Scientist: The target is barstar, with this sequence: MSATEAVVVMDGTRLVGHDKFHDSFAETFGFPDFYGRNMDAWIDCMSCLDDPDAGMSKLTIEPGKALTVRINNYLHFKDAAPQQWVDLMECAAFVNWRRTEKGRGAVLALAFYD

The starting antibody Fv, numbered sequentially along each chain, is: VH: QVQLQESGAGLVKPSETLSLTCGVAGGSSRLYYLSWIRQPPGKGLEWIGEIDSSRITYYNPSLKSRVTISVDTSKSQFSLKLSSVTAADTAVYYCARRDILSPQYGAFAYWGQGTLVTVSS VL: DIQMTQSPSILSASVGDRVTITCRASQSSVFEVAWYQQKPGKAPTLVIYDTTKLQSGVPSRFSGTESGTEFTLTISSLQPDDFATYYCQQSFLNPITFGQGTKLEIK

Predicted starting complex, target first:
């Protein structure tokens, strides 16, 4: 495998609050118009990052690869929205767990930068 | 273990508001949906709507103009209000719960026993 | 809205029979289906989740499969306790929708 890692950078200050969180991810990943704006919908969209034909994200990666989502200013996000921060971590882990249960590879990693 | 129990009036007059409460006990998951689902006598199941653990509501478009779902965390309860009822709203009403971060993702693993609400003059 | 079209509406069978209930989604799908059993006067109970997985306490004679938009619940050797109404359910898109139900009756 190439050492080149796919990385998307997001600003933690723009993730605080329900609407900002979902707007930021939907804009960055190009989620479909029917995006439900809840963590259920987020899990579904992010589970399809390696499948451009699913129509769940405009930003996609090659099958067998993983995407790193780097959250800059993560302490601001964690301190201002601790529940959302925990939800992000747990839902990202669940995306990978669900794919592994179906015999697919992990697709998503989180990195926290301040 | 999650336990759900519906309560409320079993008889509602046409044009009035149907009002039900579901008591919620147990459960350790932080990400879940609390739903109202109804079943007219002899018919199938209809999802009315749900409220998530962040208090965001999602309603069936067929009922959206008449439905309010809310939660009272101090009483461990969530409620349904359905306005302007007709005989077509006669049904058994269930509260149900689905957890996001569980193997049963997307499925209702927990149901109340159901309560019949009759809309009649 | 995603429609879940369930067939047959009524299925008559005898103890020991192998029975199959089908549910077809109106859209091409990567979503997961649940199956419920409901006895008269009782709440539905979860039988199958994630299309193929048995809920705790459900006998191994129950199984679920999928092919494209078609989802199937199979009972390999019908027992007296299995006579009930069965519903499929999708939760990929709101509104969450159920099949119309299949009443499994004793022949």
């Amino acid at each position: 495998m190439s050492a080149t890692e796919a990385v998307v950078v997001m600003d933690g200050t723009r993730l605080v609050g329900h609407d900002k969180f979902h707007d930021s991810f939907a804009e960055t990943f190009g989620f479909p118009d029917f995006y439900g704006r809840n963590m259920d919908a987020w899990i579904d969209c992010m589970s399809c990052l390696d499948d451009p034909d699913a129509g769940m994200s405009k930003l996609t990666i090659e099958p067998g690869k993983a995407l790193t989502v780097r959250i800059n200013n993560y302490l601001h996000f964690k301190d201002a929205a601790p529940q959302q921060w925990v939800d992000l971590m747990e839902c990202a882990a669940f995306v990978n767990w669900r794919r592994t249960e179906k015999g697919r590879g992990a697709v998503l990693a989180l990195a926290f930068y301040d | 273990q999650v336990q759900l129990q519906e309560s409320g009036a079993g008889l509602v007059k046409p044009s009035e508001t149907l009002s039900l409460t579901c008591g919620v006990a147990g459960g350790s998951s932080r990400l879940y949906y609390l739903s109202w689902i109804r079943q007219p006598p002899g018919k199938g199941l209809e999802w009315i709507g749900e409220i998530d653990s962040s208090r965001i509501t999602y309603y069936n478009p067929s009922l959206k103009s008449r439905v309010t779902i809310s939660v009272d965390t101090s009483k461990s309860q969530f409620s349904l209000k359905l306005s302007s009822v007709t005989a077509a709203d006669t049904a058994v009403y269930y509260c149900a719960r689905r957890d996001i971060l569980s193997p049963q993702y997307g499925a209702f693993a927990y149901w109340g026993q159901g309560t019949l609400v009759t809309v009649s003059s | 809205d995603i429609q879940m079209t369930q067939s047959p509406s009524i299925l008559s069978a005898s103890v020991g029979d192998r029975v199959t209930i089908t549910c077809r989604a109106s859209q091409s799908s990567v979503f997961e289906v649940a199956w419920y059993q409901q006895k008269p006067g009782k709440a539905p109970t979860l039988v199958i989740y994630d299309t193929t997985k048995l809920q705790s306490g459900v006998p191994s004679r129950f199984s679920g499969t999928e092919s494209g938009t078609e989802f199937t619940l199979t009972i390999s050797s019908l027992q007296p306790d299995d006579f009930a109404t069965y519903y499929c359910q999708q939760s990929f898109l709101n509104p969450i929708t159920f099949g119309q139900g299949t009443k499994l009756e004793i022949k």

Colleague: All structures and binding outcomes here are predictions from modeled interfaces, not measurements.

Scientist: The first variant is VL L93G, in CDR-L3, where the leucine rests against barstar Phe34. How does it fare?

Colleague: It scores far above the start and becomes the reference, the design that subsequent replacements build on. Glycine only grazes barstar Phe34 and Gly36. Elsewhere, VH Tyr33 trades its contact with barstar Asp40 for a hydrogen bond to the Met39 backbone, VH Ile100 meets both residues, and VH Pro103 leaves barstar Trp97. Removing the side chain may let the whole Fv settle more comfortably.

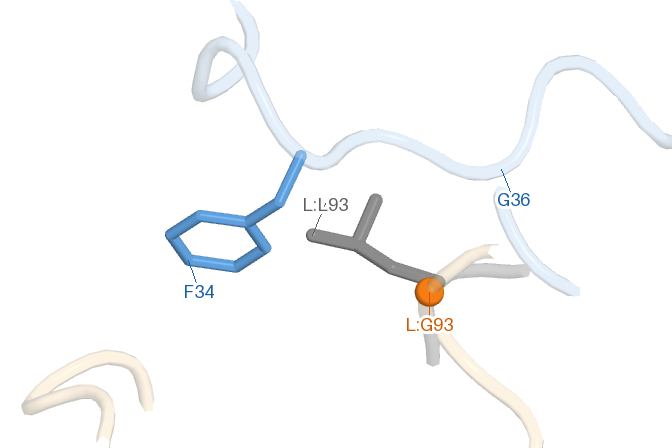
VL L93G beside barstar Phe34 and Gly36, with the old side chain gray, the new residue orange and target residues blue. Each close-up shows one of several predicted models, with close polar atoms joined by dashes; only those that persist from model to model count as bonds in the text.

Scientist: What about VH R98K, in CDR-H3? That arginine forms a salt bridge with barstar Asp40.

Colleague: The replacement is computed to be strongly unfavorable. Lysine keeps the bridge, but VH Ile100 loses barstar Met39, and VL Glu32 ends up near the similarly charged barstar Asp44. Charge alone seems insufficient; arginine's longer reach and broad guanidinium group may set the spacing.

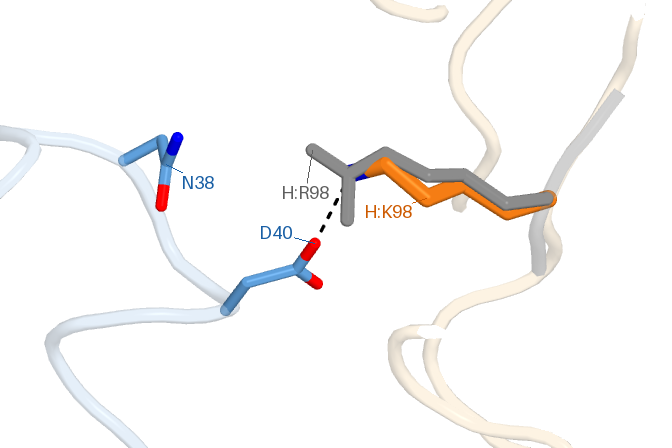
VH R98K with barstar Asn38 and Asp40.

Scientist: VH Arg30, in CDR-H1, touches barstar Val86 and pairs with its Asp87 and Glu90. What does R30F do?

Colleague: It scores below the reference. Phenylalanine finds no lasting contact, and VH Tyr105 loses a hydrogen bond to the barstar Asp40 backbone. The likely cost is giving up two salt bridges on an acidic stretch of helix.

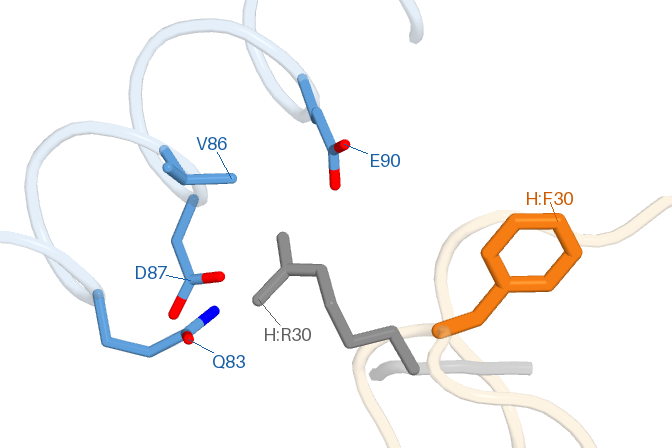
VH R30F with barstar Gln83, Val86, Asp87 and Glu90.

Scientist: Suppose VH I56K comes with VL F92V. The CDR-H2 isoleucine touches barstar His18. The CDR-L3 phenylalanine nestles among barstar Pro32, Phe34, Tyr35, Ala41, Asp44, Cys45 and Met56, with a main-chain hydrogen bond to Gly36.

Colleague: Together they score far below the reference. Lysine still touches His18, but valine retains only Met56. Emptying that pocket is a plausible cause, although the two replacements are not tested separately.

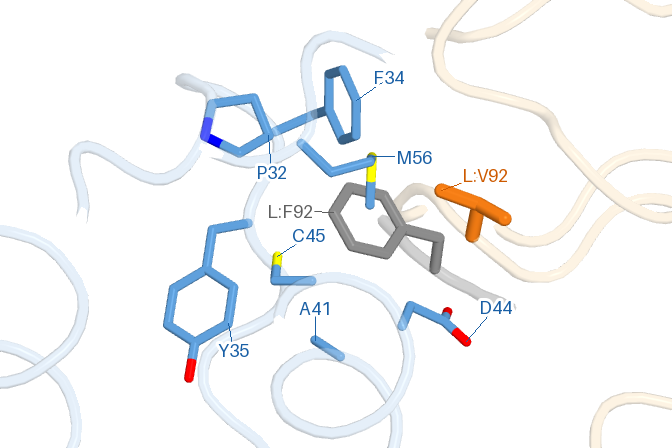
VL F92V among barstar residues including Phe34, Tyr35, Cys45 and Met56.

Scientist: And VH L101W? This CDR-H3 leucine lies against barstar Glu90, Cys91 and Phe94.

Colleague: That is computed to be highly unfavorable. The variant has no reliably predicted pose, so its contacts cannot be described. Perhaps the indole is too large for a spot on the helix that accommodates leucine.

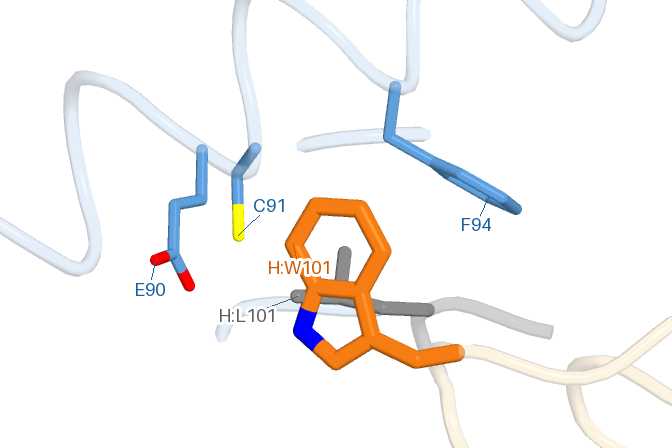
VH L101W with barstar Glu90, Cys91 and Phe94.

Scientist: In CDR-H1, VH Tyr33 contacts barstar Asn38 and hydrogen-bonds to the Met39 backbone. How does Y33R compare?

Colleague: It scores far below the reference. Arginine gains a salt bridge to barstar Asp40, but the tyrosine's contacts vanish, and VH Glu50 now sits close to that same aspartate. The new ion pair apparently cannot repay the lost fit and added repulsion.

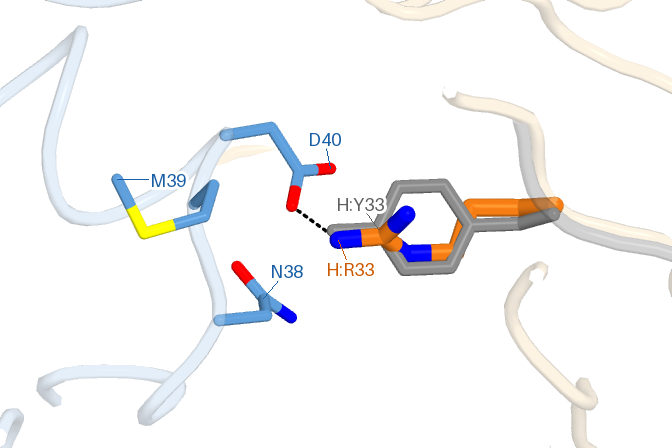
VH Y33R with barstar Asn38, Met39 and Asp40.

Scientist: Take VH S54N with VL V30H. The CDR-H2 serine just brushes barstar Gln83, while the CDR-L1 valine touches barstar Ala54 and shares a backbone hydrogen bond with it.

Colleague: The pair is computed to be favorable, and both replacements enter the reference. Asparagine hydrogen-bonds to barstar Asp87, while histidine repeats the valine's contacts. The amide's extra reach may explain the gain, but neither replacement can be credited alone.

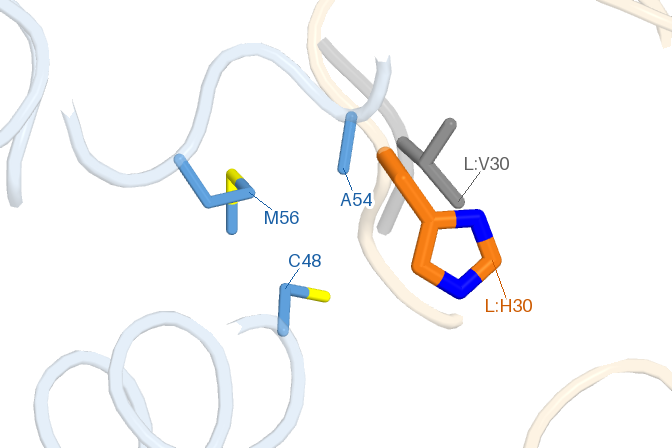
VL V30H with barstar Cys48, Ala54 and Met56.

Scientist: What happens with VH I56Y, at the isoleucine that leans on barstar His18?

Colleague: This variant scores above the reference and takes its place. Tyrosine keeps His18 and adds a hydrogen bond to barstar Asp19. VH Tyr58 also gains contact with His18 and a hydrogen bond to the barstar Arg37 backbone, and VH Leu31 reaches barstar Met39. A ring tipped with a hydroxyl probably suits this polar edge by packing and bonding at once.

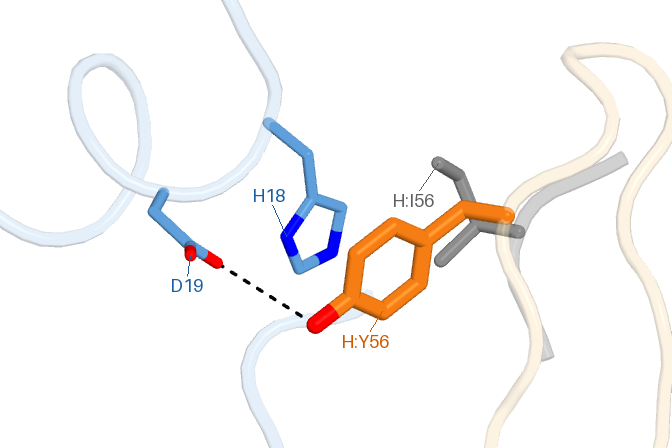
VH I56Y with barstar His18 and Asp19.

Scientist: VL Gly93 hardly meets barstar Phe34 and Gly36. What is the prediction for G93F?

Colleague: It is computed to be strongly unfavorable. The ring does lie against Phe34, but VL Ser29 loses that residue, and the recently gained contacts from VH Leu31 to barstar Met39 and VH Tyr58 to barstar Arg37 disappear. As with the original leucine, bulk here seems to disturb the wider fit.

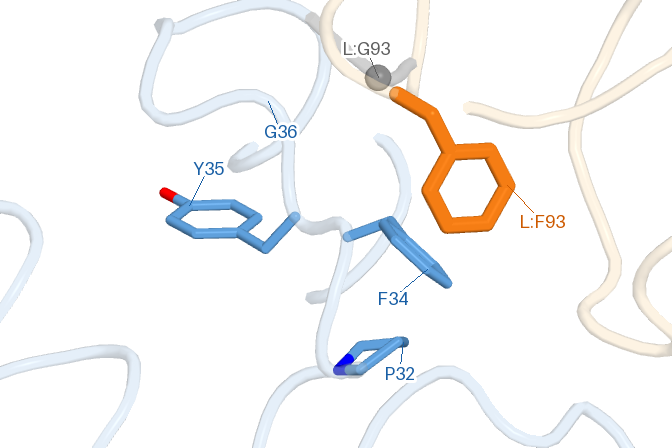
VL G93F with barstar Pro32, Phe34, Tyr35 and Gly36.

Scientist: Consider VH Y33D plus VL F92Y. The tyrosine engages barstar Asn38 and Met39, and the phenylalanine fills the pocket around barstar Tyr35 and Ala41.

Colleague: That combination scores far below the reference. Aspartate puts a negative charge beside barstar Asp40, and the new tyrosine keeps only barstar Phe34, Asp44, Cys45 and Met56. Repulsion, a poorly accommodated hydroxyl, or both could be responsible.

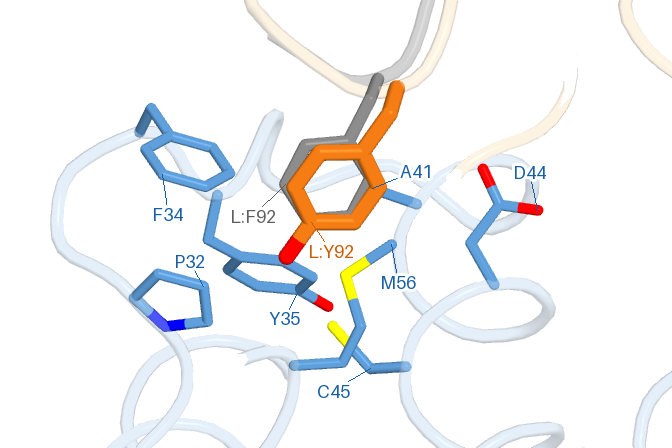
VL F92Y among barstar residues including Phe34, Tyr35, Ala41 and Asp44.

Scientist: VL Ser29, in CDR-L1, touches barstar Phe34 and Met56 and hydrogen-bonds to the Gly55 backbone. How does S29T do?

Colleague: The variant scores below the reference. Threonine contacts Phe34 and Gly55 without that hydrogen bond. The bonds from VH Tyr58 to barstar Arg37 and VL Ser91 to barstar Asn38 also go, suggesting that even one added methyl shifts the fit.

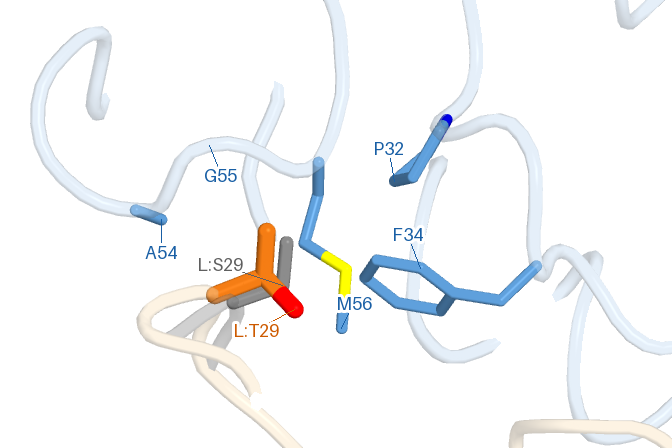
VL S29T with barstar Phe34, Gly55 and Met56.

Scientist: And VL S29L, replacing the same serine and its link to barstar Gly55?

Colleague: Leucine is also computed to be unfavorable. It touches barstar Pro32, Gly55 and Met56, but the same three hydrogen bonds are missing. Both results point to a need for small size together with a well-placed hydroxyl.

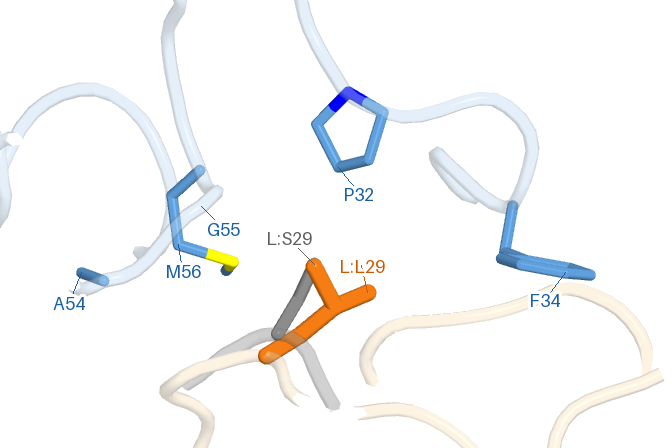
VL S29L with barstar Pro32, Gly55 and Met56.

Scientist: VL E32R reverses a charge in CDR-L1, where glutamate pairs with barstar Lys102. What follows?

Colleague: It scores about level with the reference, which keeps glutamate. Arginine forms salt bridges with barstar Asp40 and Asp44 but approaches barstar Arg98. With both kinds of charge nearby, gains and losses may cancel.

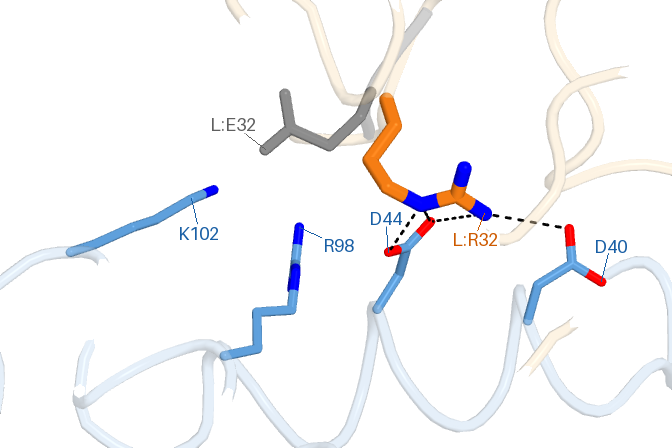
VL E32R with barstar Asp40, Asp44, Arg98 and Lys102.

Scientist: What if VL H30V and VL G93L restore two starting residues? The histidine touches barstar Ala54 and bonds to its backbone, while the glycine skims barstar Phe34 and Gly36.

Colleague: The result is computed to be highly unfavorable. Valine holds no stable contact, and leucine returns to Phe34. VH Tyr33 and Tyr56 lose their hydrogen bonds to barstar Met39 and Asp19. The earlier single replacements at VL position 93 make leucine the likelier cause, though valine may contribute.

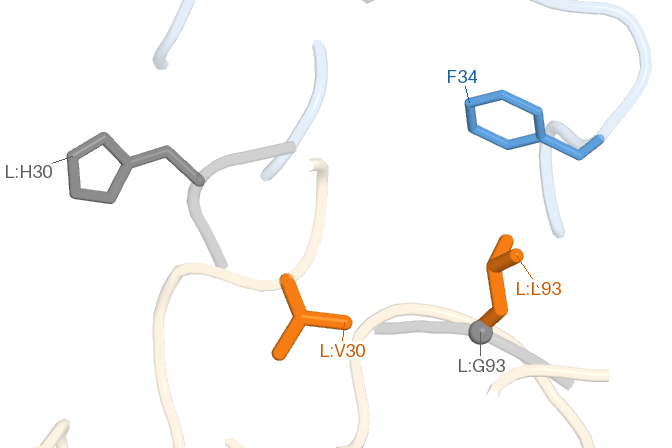
VL H30V and G93L with barstar Phe34, the old binder overlaid on the new pose.

Scientist: How about VH S102I, in CDR-H3? The serine makes only glancing contact with barstar Phe94.

Colleague: It is computed to be roughly neutral, so serine stays. Isoleucine also scarcely reaches Phe94, although VH Pro103 and Tyr105 gain contacts with barstar Trp97 and Asp44, respectively. This side chain is probably too peripheral to matter much.

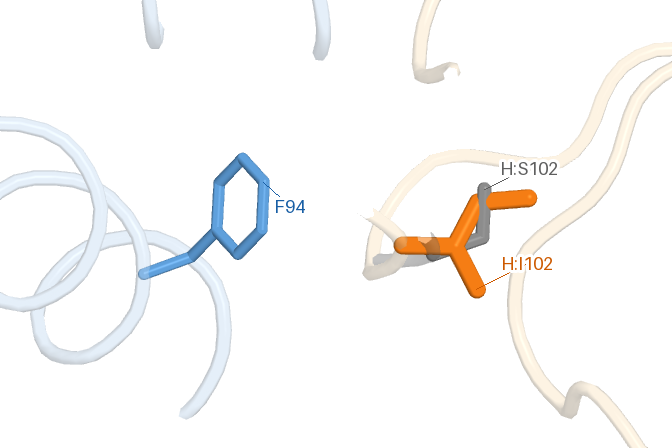
VH S102I with barstar Phe94.

Scientist: VL His30 rests on barstar Ala54, their backbones hydrogen-bonded. Where does H30W land?

Colleague: It scores below the reference. Tryptophan preserves both interactions, so the contacts do not explain the drop.

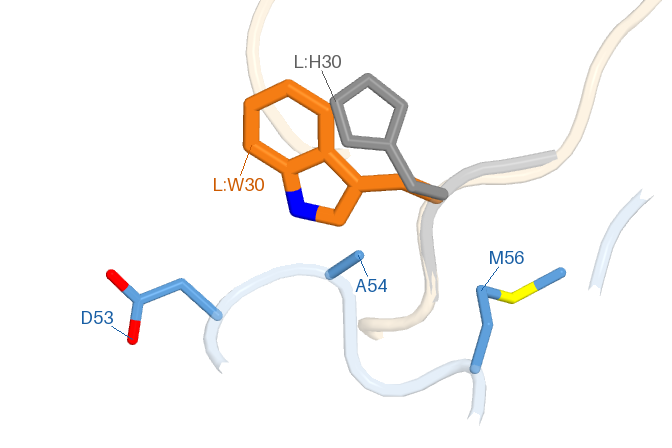
VL H30W with barstar Asp53, Ala54 and Met56.

Scientist: Which design is best overall?

Colleague: The one carrying VH S54N and I56Y with VL V30H and L93G. It scores far above the start, and its interface is predicted with confidence. Its sequence is: VH: QVQLQESGAGLVKPSETLSLTCGVAGGSSRLYYLSWIRQPPGKGLEWIGEIDSNRYTYYNPSLKSRVTISVDTSKSQFSLKLSSVTAADTAVYYCARRDILSPQYGAFAYWGQGTLVTVSS VL: DIQMTQSPSILSASVGDRVTITCRASQSSHFEVAWYQQKPGKAPTLVIYDTTKLQSGVPSRFSGTESGTEFTLTISSLQPDDFATYYCQQSFGNPITFGQGTKLEIK

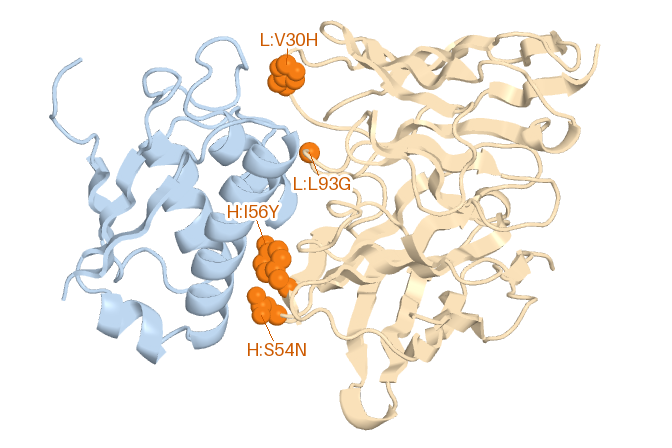
The final complex, with barstar pale blue, the Fv pale orange and side chains that differ from the start as orange spheres.

Scientist: So what does barstar want from a binder?

Colleague: The predictions favor arginines facing its acidic helices: VH Arg98 at barstar Asp40, where lysine falls short, and VH Arg30 at barstar Asp87 and Glu90. They favor tyrosines that both pack and hydrogen-bond, VH Tyr33 at barstar Asn38 and Met39, and VH Tyr56 at barstar His18 and Asp19. Hydrophobic side chains appear to need the right size, with VH Leu101 against barstar Phe94 and VL Phe92 in the pocket by barstar Tyr35. Support for VL Phe92, like that for VH Asn54 and VL His30, comes only from paired replacements.

Near barstar Phe34, the predictions favor small residues: glycine at VL 93 and serine at VL 29. They argue against bulk at those two sites, tryptophan at VH 101 or VL 30, and probably an acid beside barstar Asp40. In these models, a new local contact is worth little when it costs hydrogen bonds across the rest of the interface.